The target was a CENP-V/GFA domain-containing protein from sordariomyceta, possibly a single domain of it, with the sequence: MSQTVRHGSCLCESIQFTVKGEPEKVLLCYCRDCSKNAGGPYQISAKFHATTVKIAKGEDLLRQFTIAKTNSGFEKHKIFCKACGCTLWTIPMSHAGEKYIVRTSLLDGGSVMRVL

The starting binder was an antibody Fv: VH: QVQLQQSDAELVKPGASVKISCKASGYTSTDYLIHWAKQKPEQGLEWIGYIDLDDGDTKYNEKFKGKATLTADKSSSTAYMQLNSLTSEDSAVYFCKRYSPAHWGQGTTLTVSS VL: DIQMTQSPASLSVSVGETVTITCRASENGSWPLAWYQQKQGKSPQLLVYAASHLADGVPSRFSGSGSGTQYSLKINSLQSEDFGSYYCQHQFVLRLTFGGGTRLEIK

A model of the two together, with the target as the first chain:
Amino acid sequence: MSQTVRHGSCLCESIQFTVKGEPEKVLLCYCRDCSKNAGGPYQISAKFHATTVKIAKGEDLLRQFTIAKTNSGFEKHKIFCKACGCTLWTIPMSHAGEKYIVRTSLLDGGSVMRVL
Amino acid sequence: QVQLQQSDAELVKPGASVKISCKASGYTSTDYLIHWAKQKPEQGLEWIGYIDLDDGDTKYNEKFKGKATLTADKSSSTAYMQLNSLTSEDSAVYFCKRYSPAHWGQGTTLTVSS
Amino acid sequence: DIQMTQSPASLSVSVGETVTITCRASENGSWPLAWYQQKQGKSPQLLVYAASHLADGVPSRFSGSGSGTQYSLKINSLQSEDFGSYYCQHQFVLRLTFGGGTRLEIK
């Protein structure tokens, strides 16, 4: 079976990754955390299963920041590049760490992904 | 509902190679990863690496590069681990496991003896 | 390259006691931590995932907690079937790291 593979990278392009298949959902979020993280009024993200998101280059540059207090009561982990500070995805523990909420702006073609 | 069936125990001589299999059933469309781990008698678990049954992608613990080679047959949903240049340090139980949900195979005992 | 230090390495306790096993990560922000139980001669069985979520069928006397670098598995009111070995497992970018294990023995 052939699935769509999309390529993505951080701002400095030192971290390169792929996502395989279509996202479960494309989300638009206006909450304060997403606004801060995006540097704008909202954040657009695509939900993928963790095993479909793979690092092609720059794995050693990945860092995590944990947001312990959330409305869901579960932690979420912000994954970012230590070299450029670019956030790649968030891992909400409300899904047991099995879903990666990938910022669509980092994906090739991500600007045309629609919120559904 | 994931089931992992590993091949039978092996008794082999030093210097030989062995190939251990792990057959997966009960798949999900998004989780094709098979991880491998080593456990020596009365000791803990060591991660060896993974293989993605869908596309053959592998990742290894640096400690096991050159010792272990992971391959897959997608049509039979079977992962394989070949261990080369066997020594007594390779005598262990070897497990395969799924990433999500976390299910383990029954283990394959490898004994390297002259 | 996160190291997991699990303690204690072994523990002798009686049925009915409460036990806490700890794992400490070498770096802050350890990723989804799992706990496994392994009976002698058997494969590991999942107890806790995502640090604090009980796997299906696991008795409520088990609980996981922690974040950052410090994680614990607590077993309240030990039962005879709880003796065996326990392992924590960290995951980062699909790489796994296991703690050294804790052997839980009767008395």

Residues are numbered sequentially along each chain, not by an antibody scheme, and binder residues are marked VH or VL. Every structure and every effect on binding described here is a computed prediction, not a measurement.

The site spanned strands, short helices and loops of the target. VH Asp52, Asp54, Asp55 and Asp57 in CDR-H2 formed salt bridges with the target's Lys20 and Lys54, while VH Lys59 and VL Arg95 paired with its Glu59. CDR-H1 and CDR-H3 met the target from His49 to Thr51, and VL Trp31 lay against its Gln64, Ile79 and Ile91. This starting design served as the first lead.

In round 1, the replacement VH L33F was expected to reduce affinity sharply. VH Leu33 in CDR-H1 had packed against target Thr51, but with phenylalanine the complex could not be modelled reliably. The rigid ring may have needed more room than the site offered.

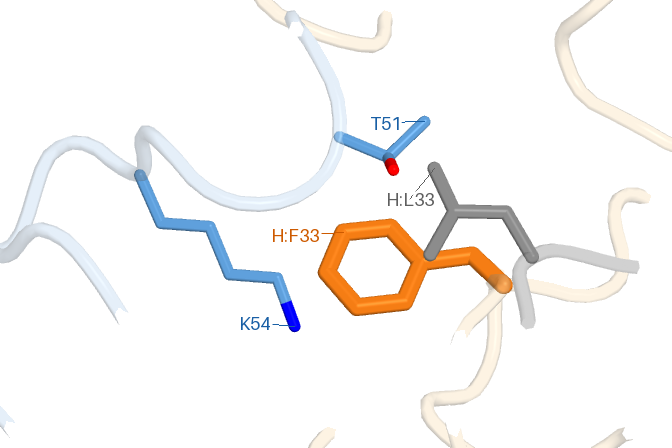
VH L33F is laid onto the starting pose near target Thr51 and Lys54, with the old side chain gray, the new one orange and target residues blue. In every panel, a dashed line is a polar contact in that particular model; only those that persist from model to model count as bonds in the text.

Round 2 combined VH S100A with VL S30N, and a large loss of affinity was predicted. VH Ser100 in CDR-H3 had hydrogen-bonded to target Glu98, which alanine's side chain cannot do, whereas VL Ser30 had only grazed target Gln64. No dependable pose emerged, and the two effects could not be separated.

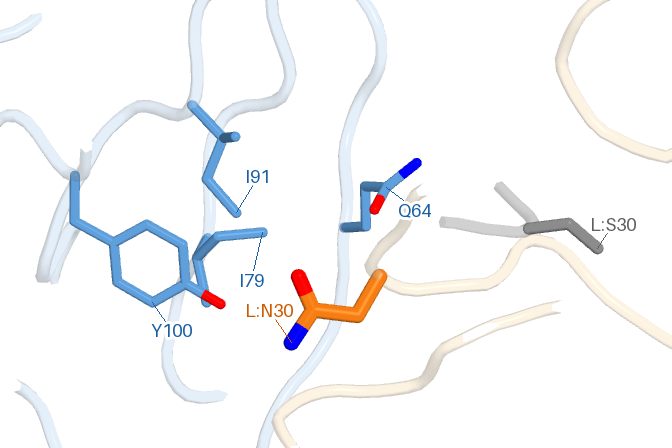
VL S30N is laid onto the starting pose near target Gln64, Ile79, Ile91 and Tyr100.

VH D55K, VH S100D and VL F92H, tested in round 3, were expected to weaken binding greatly. The first put a positive charge where an aspartate had paired with target Lys20 and Lys54, and the second put a negative charge near target Glu98. The third made the ring against target Leu62 more polar. Repulsion was a plausible cause, although the binding mode was too uncertain to show it.

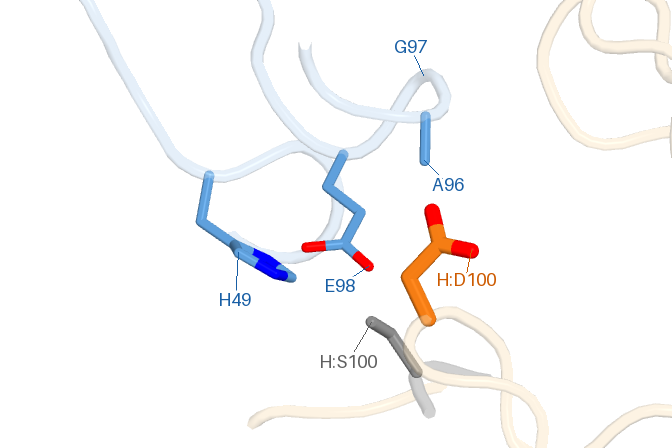
VH S100D is shown with target His49, Ala96, Gly97 and Glu98.

Round 4 paired VH L33A with VL Y49S, for a steep fall in predicted affinity and no trustworthy pose. Both shortened side chains that had packed on the target, VH Leu33 on Thr51 and the framework residue VL Tyr49 on Ala96. Together with round 1, this suggested that leucine was about the right size at VH 33, though the serine may also have contributed.

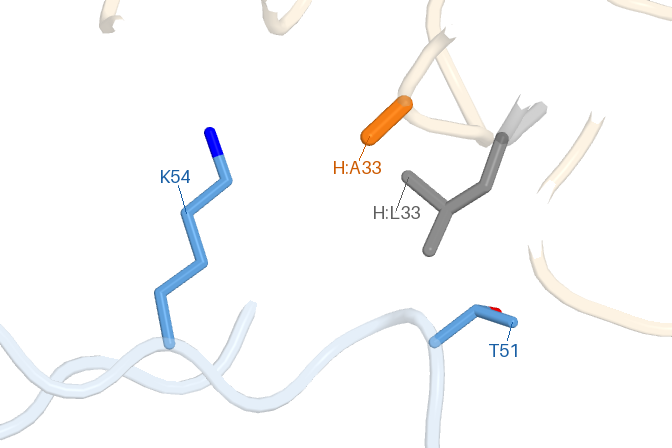
VH L33A is shown with target Thr51 and Lys54.

On its own, VH S100P in round 5 was expected to reduce affinity severely. Proline lacks the hydroxyl suited to target Glu98 and also restricts the backbone. Either could have unsettled CDR-H3, and the model found no convincing placement for the Fv.

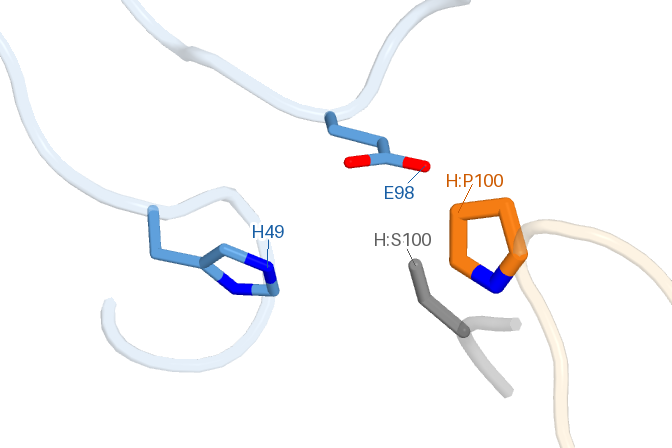
VH S100P is shown with target His49 and Glu98.

Round 6 introduced VH D52Y and D55S, which were expected to reduce affinity. Both aspartates had formed salt bridges with target Lys20 and Lys54. VH Tyr52 instead packed on the target's Thr51 and Lys54 and hydrogen-bonded to its Thr51 backbone, while VH Ser55 made no lasting contact. The new packing apparently did not repay the lost charge pairing.

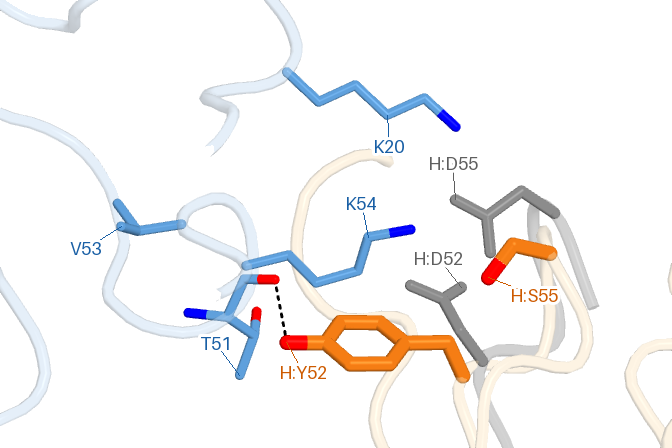
VH D52Y and D55S are shown with target Lys20, Thr51, Val53 and Lys54.

With VH Y99H, VL V93N and VL L94Y in round 7, predicted affinity dropped heavily. VH Tyr99 had covered target His49, Ala50 and Thr51. In CDR-L3, VL Val93 had packed on target Ile55, Glu59 and Leu62, and VL Leu94 had just reached target Ala50, Val53 and Lys54. All three positions became more polar, but without a reliable pose no single one could be blamed.

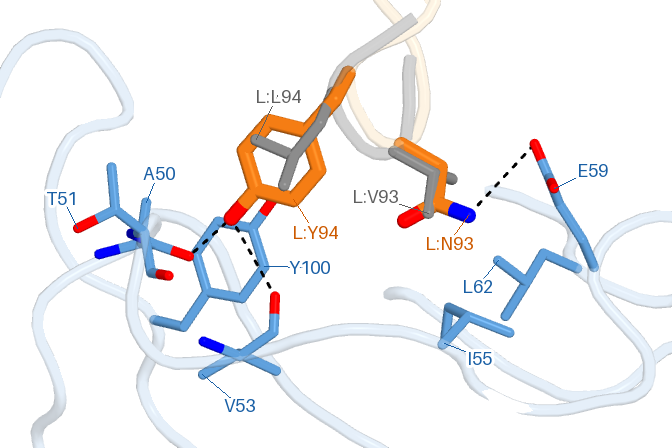
VL L94Y and V93N are shown with target Ala50, Thr51, Val53, Ile55, Glu59, Leu62 and Tyr100.

Round 8 made VL Y49L and F92L, which were expected to leave affinity essentially unchanged. VL Leu49 still packed on target Ala96, and VL Leu92 kept target Leu62 while adding Glu59. These positions seemed to need nonpolar surface more than an aromatic ring. With no clear gain, the current lead was retained.

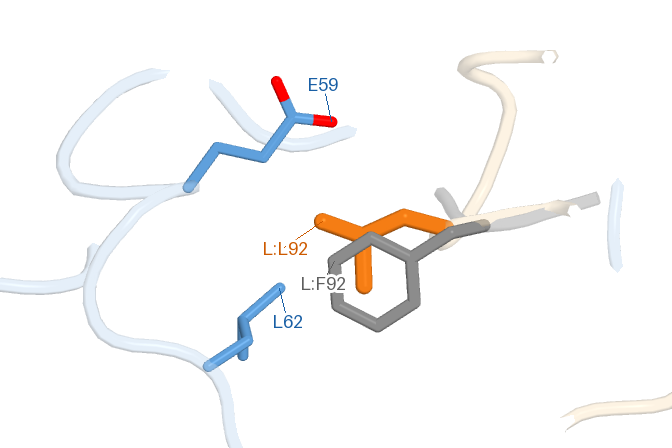
VL F92L is shown with target Glu59 and Leu62.

VH D31E, L33F and D57L followed in round 9 and were predicted to impair binding badly. VH Asp31 had been only marginally in contact with target His49 and Thr51, but leucine at VH 57 could not keep the salt bridge to target Lys54. The pose was unresolved, and L33F alone had already been enough to cause such a result.

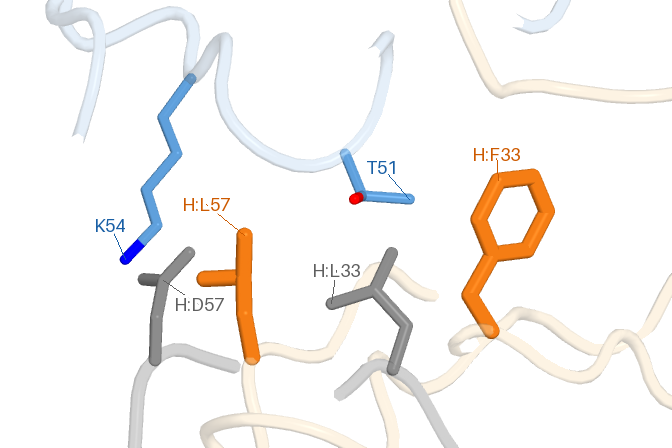
VH L33F and D57L are shown with target Thr51 and Lys54.

In round 10, VH D31Y with Y99V was expected to cause a major reduction in affinity. A bulky ring entered at the edge of target His49 and Thr51, while the ring that had covered them gave way to a short branched side chain. Lost packing at VH 99 was a reasonable guess, but no credible complex was available to confirm it.

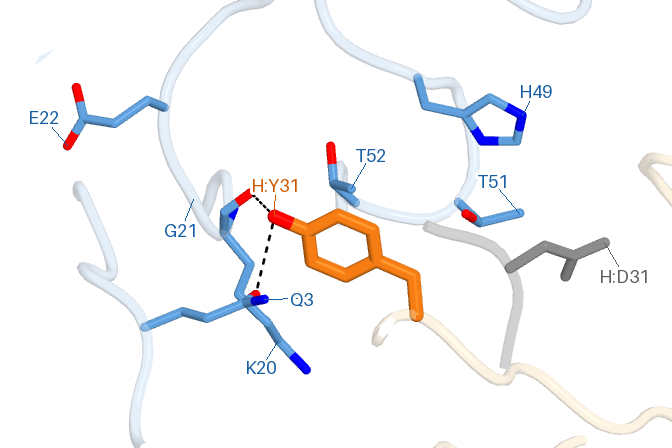
VH D31Y is shown with target Gln3, Lys20, His49 and Thr51, among other residues.

The single replacement VH D31S in round 11 made little difference to predicted affinity. Serine turned a glancing contact into a hydrogen bond with target Thr51. An exposed hydrogen bond often just replaces one to water, which may explain the lack of benefit. The starting design remained the current lead.

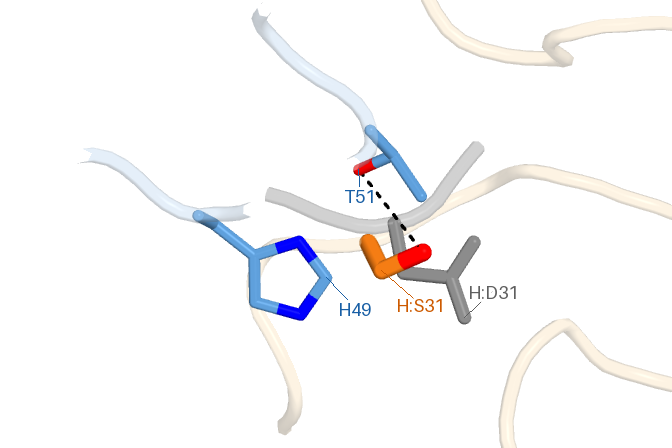
VH D31S is shown with target His49 and Thr51.

Round 12 tested VL P32F, which was expected to enhance affinity. The proline in CDR-L1 had scarcely reached target Met93 and Gly97, whereas phenylalanine packed on target Ala96. Its neighbour VL Trp31 also gained contacts with target Leu62, Trp89 and Tyr100, so part of the benefit probably came from seating the tryptophan better. This variant became the current lead.

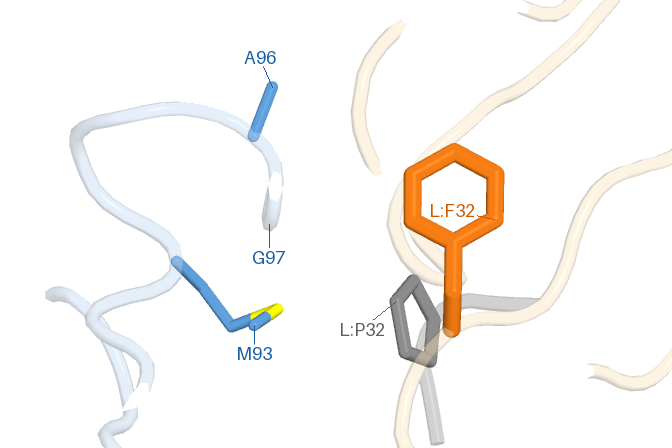
VL P32F is shown with target Met93, Ala96 and Gly97.

Built on that lead, VH D52T, VH S100G and VL W31Y in round 13 were expected to reduce affinity substantially. VH Thr52 traded salt bridges with both target lysines for a hydrogen bond to Lys54, and VH Gly100 lost what was by then a faint contact with target Glu98. VL Tyr31 hydrogen-bonded through its backbone to target Gln64 and His77, but kept only Ile79 from the tryptophan's broad hydrophobic patch. Lost packing and lost charge pairing could both have mattered.

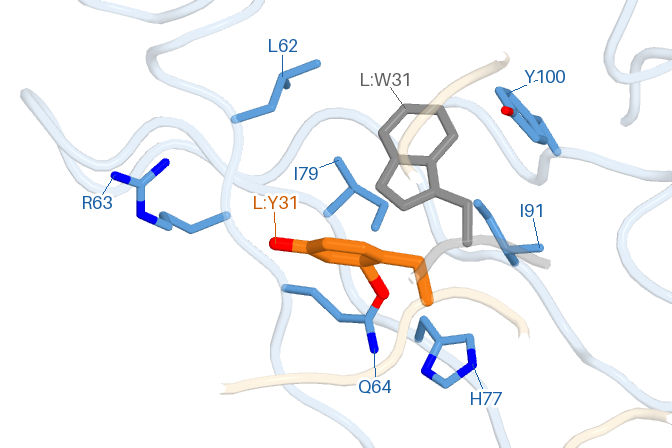
VL W31Y is shown with target Leu62, Gln64, His77, Ile79, Ile91 and Tyr100, among other residues.

Round 14 brought together VH Y99F and VL V93N, and affinity was predicted to rise. VH Phe99 gave up a hydrogen bond to the backbone of target Gly97 but preserved the packing on target His49, Ala50, Thr51 and Glu98. VL Val93 had packed only on target Glu59 in the current lead, whereas asparagine hydrogen-bonded to it and also reached target Ile55 and Leu62. Both replacements were carried forward, with their shares of the gain unknown. The result suggested that V93N had not by itself caused the loss in round 7.

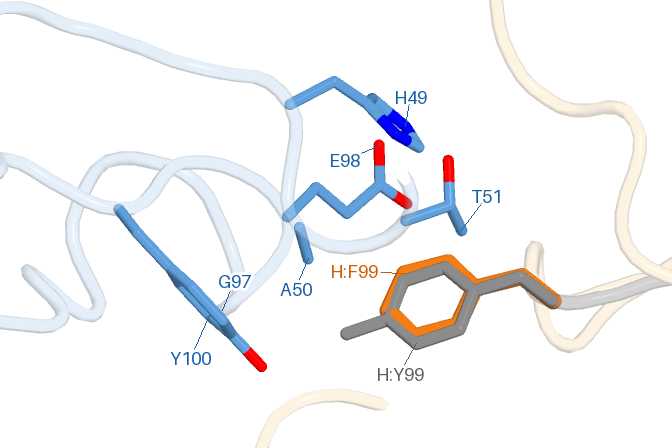
VH Y99F is shown with target His49, Ala50, Thr51, Gly97, Glu98 and Tyr100.

In round 15, VH S100P, VL G29R and the reversion VL N93V were expected to lower affinity markedly. VL Val93 lost the hydrogen bond to target Glu59, and VL Arg29 sat near the like-charged target Arg63. VH Pro100 packed on target His49 and Glu98, but VH Thr30 lost its backbone hydrogen bond to target Thr51, and VH Asp55 its salt bridge to target Lys20. Given round 5, the proline was the likeliest cause.

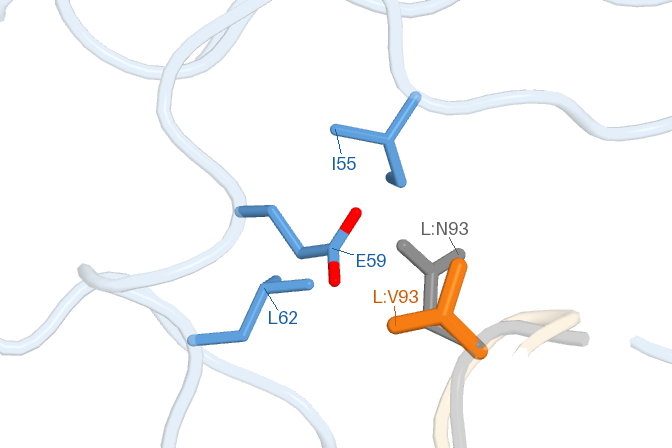
VL N93V is shown with target Ile55, Glu59 and Leu62.

VL G29R, Q91E and L94F, combined in round 16, were expected to enhance affinity. VL Leu94 had packed only on target Lys54, while phenylalanine also covered target Ala50, Thr51 and Tyr100. VL Glu91, like the glutamine before it, merely brushed target Tyr100. VL Arg29 again lay near target Arg63, where glycine had only skimmed Gln64, and VH Ser100 regained its hydrogen bond to target Glu98. The new ring offered the clearest explanation, though it was not tested alone. All three entered the current lead.

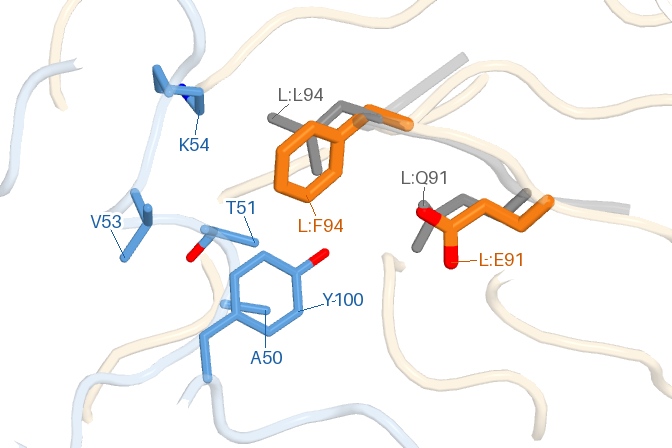
VL L94F and Q91E are shown with target Ala50, Thr51, Val53, Lys54 and Tyr100.

Round 17 applied VH F99L, VL N93V and VL F94L, with a large predicted loss of affinity. VH Leu99 held no stable contact with the target, VL Val93 lost the hydrogen bond to target Glu59, and VL Leu94 only skirted the surface that phenylalanine had covered. Leucine seemed a poor substitute for the rings around target Ala50 and Thr51, although the three effects were not separated.

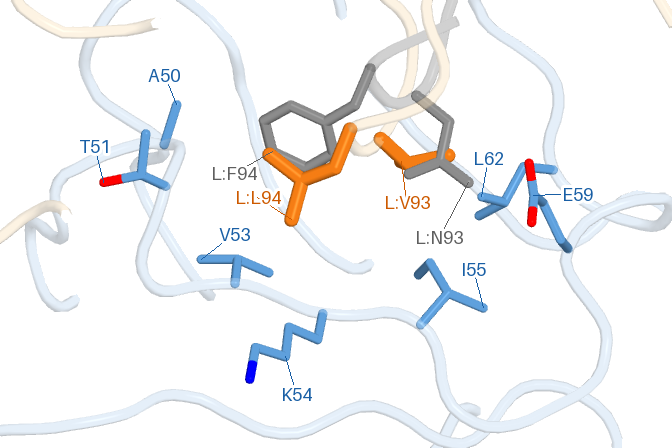
VL F94L and N93V are shown with target Ala50, Thr51, Val53, Lys54, Ile55, Glu59 and Leu62.

The best design overall came from round 16 and carried VH Y99F with VL G29R, P32F, Q91E, V93N and L94F. Its interface was modelled with confidence, and it was expected to bind far more strongly than the starting design.

Its sequence was: VH: QVQLQQSDAELVKPGASVKISCKASGYTSTDYLIHWAKQKPEQGLEWIGYIDLDDGDTKYNEKFKGKATLTADKSSSTAYMQLNSLTSEDSAVYFCKRFSPAHWGQGTTLTVSS VL: DIQMTQSPASLSVSVGETVTITCRASENRSWFLAWYQQKQGKSPQLLVYAASHLADGVPSRFSGSGSGTQYSLKINSLQSEDFGSYYCQHEFNFRLTFGGGTRLEIK

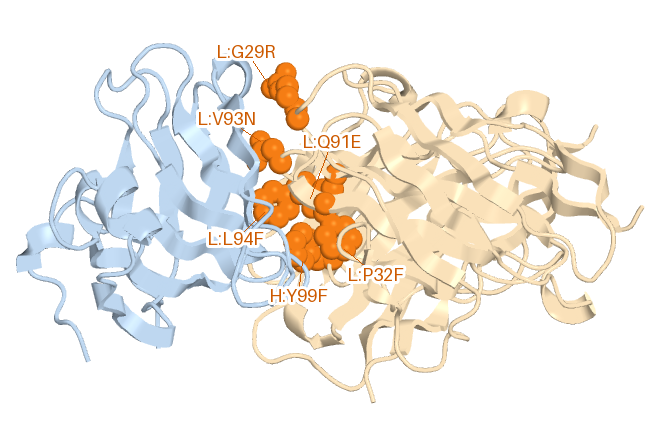
The final complex is shown with the target pale blue, the binder pale orange and the side chains that differ from the start as orange spheres.

For this target, the predictions favored aromatic packing supported by complementary charge. Tryptophan at VL 31 covered the target's Leu62, Ile79, Trp89, Ile91 and Tyr100, apparently helped by phenylalanine at VL 32 against target Ala96. The best design placed phenylalanines at VH 99 and VL 94 around target Ala50 and Thr51, and kept leucine at VH 33. The target's Lys20 and Lys54 were best met by the CDR-H2 aspartates, and its Glu59 by VH Lys59, VL Arg95 and an asparagine at VL 93. Serine was preferred at VH 100, beside target Glu98. Leucine was tolerated at VL 49 and 92, as was serine at VH 31.

The clearest replacements to avoid were phenylalanine at VH 33 and proline at VH 100, each predicted to be damaging on its own. Combined replacements also argued, less directly, against removing the CDR-H2 charges, placing an acid near target Glu98, or shrinking the rings at VL 31, VL 94 and VH 99.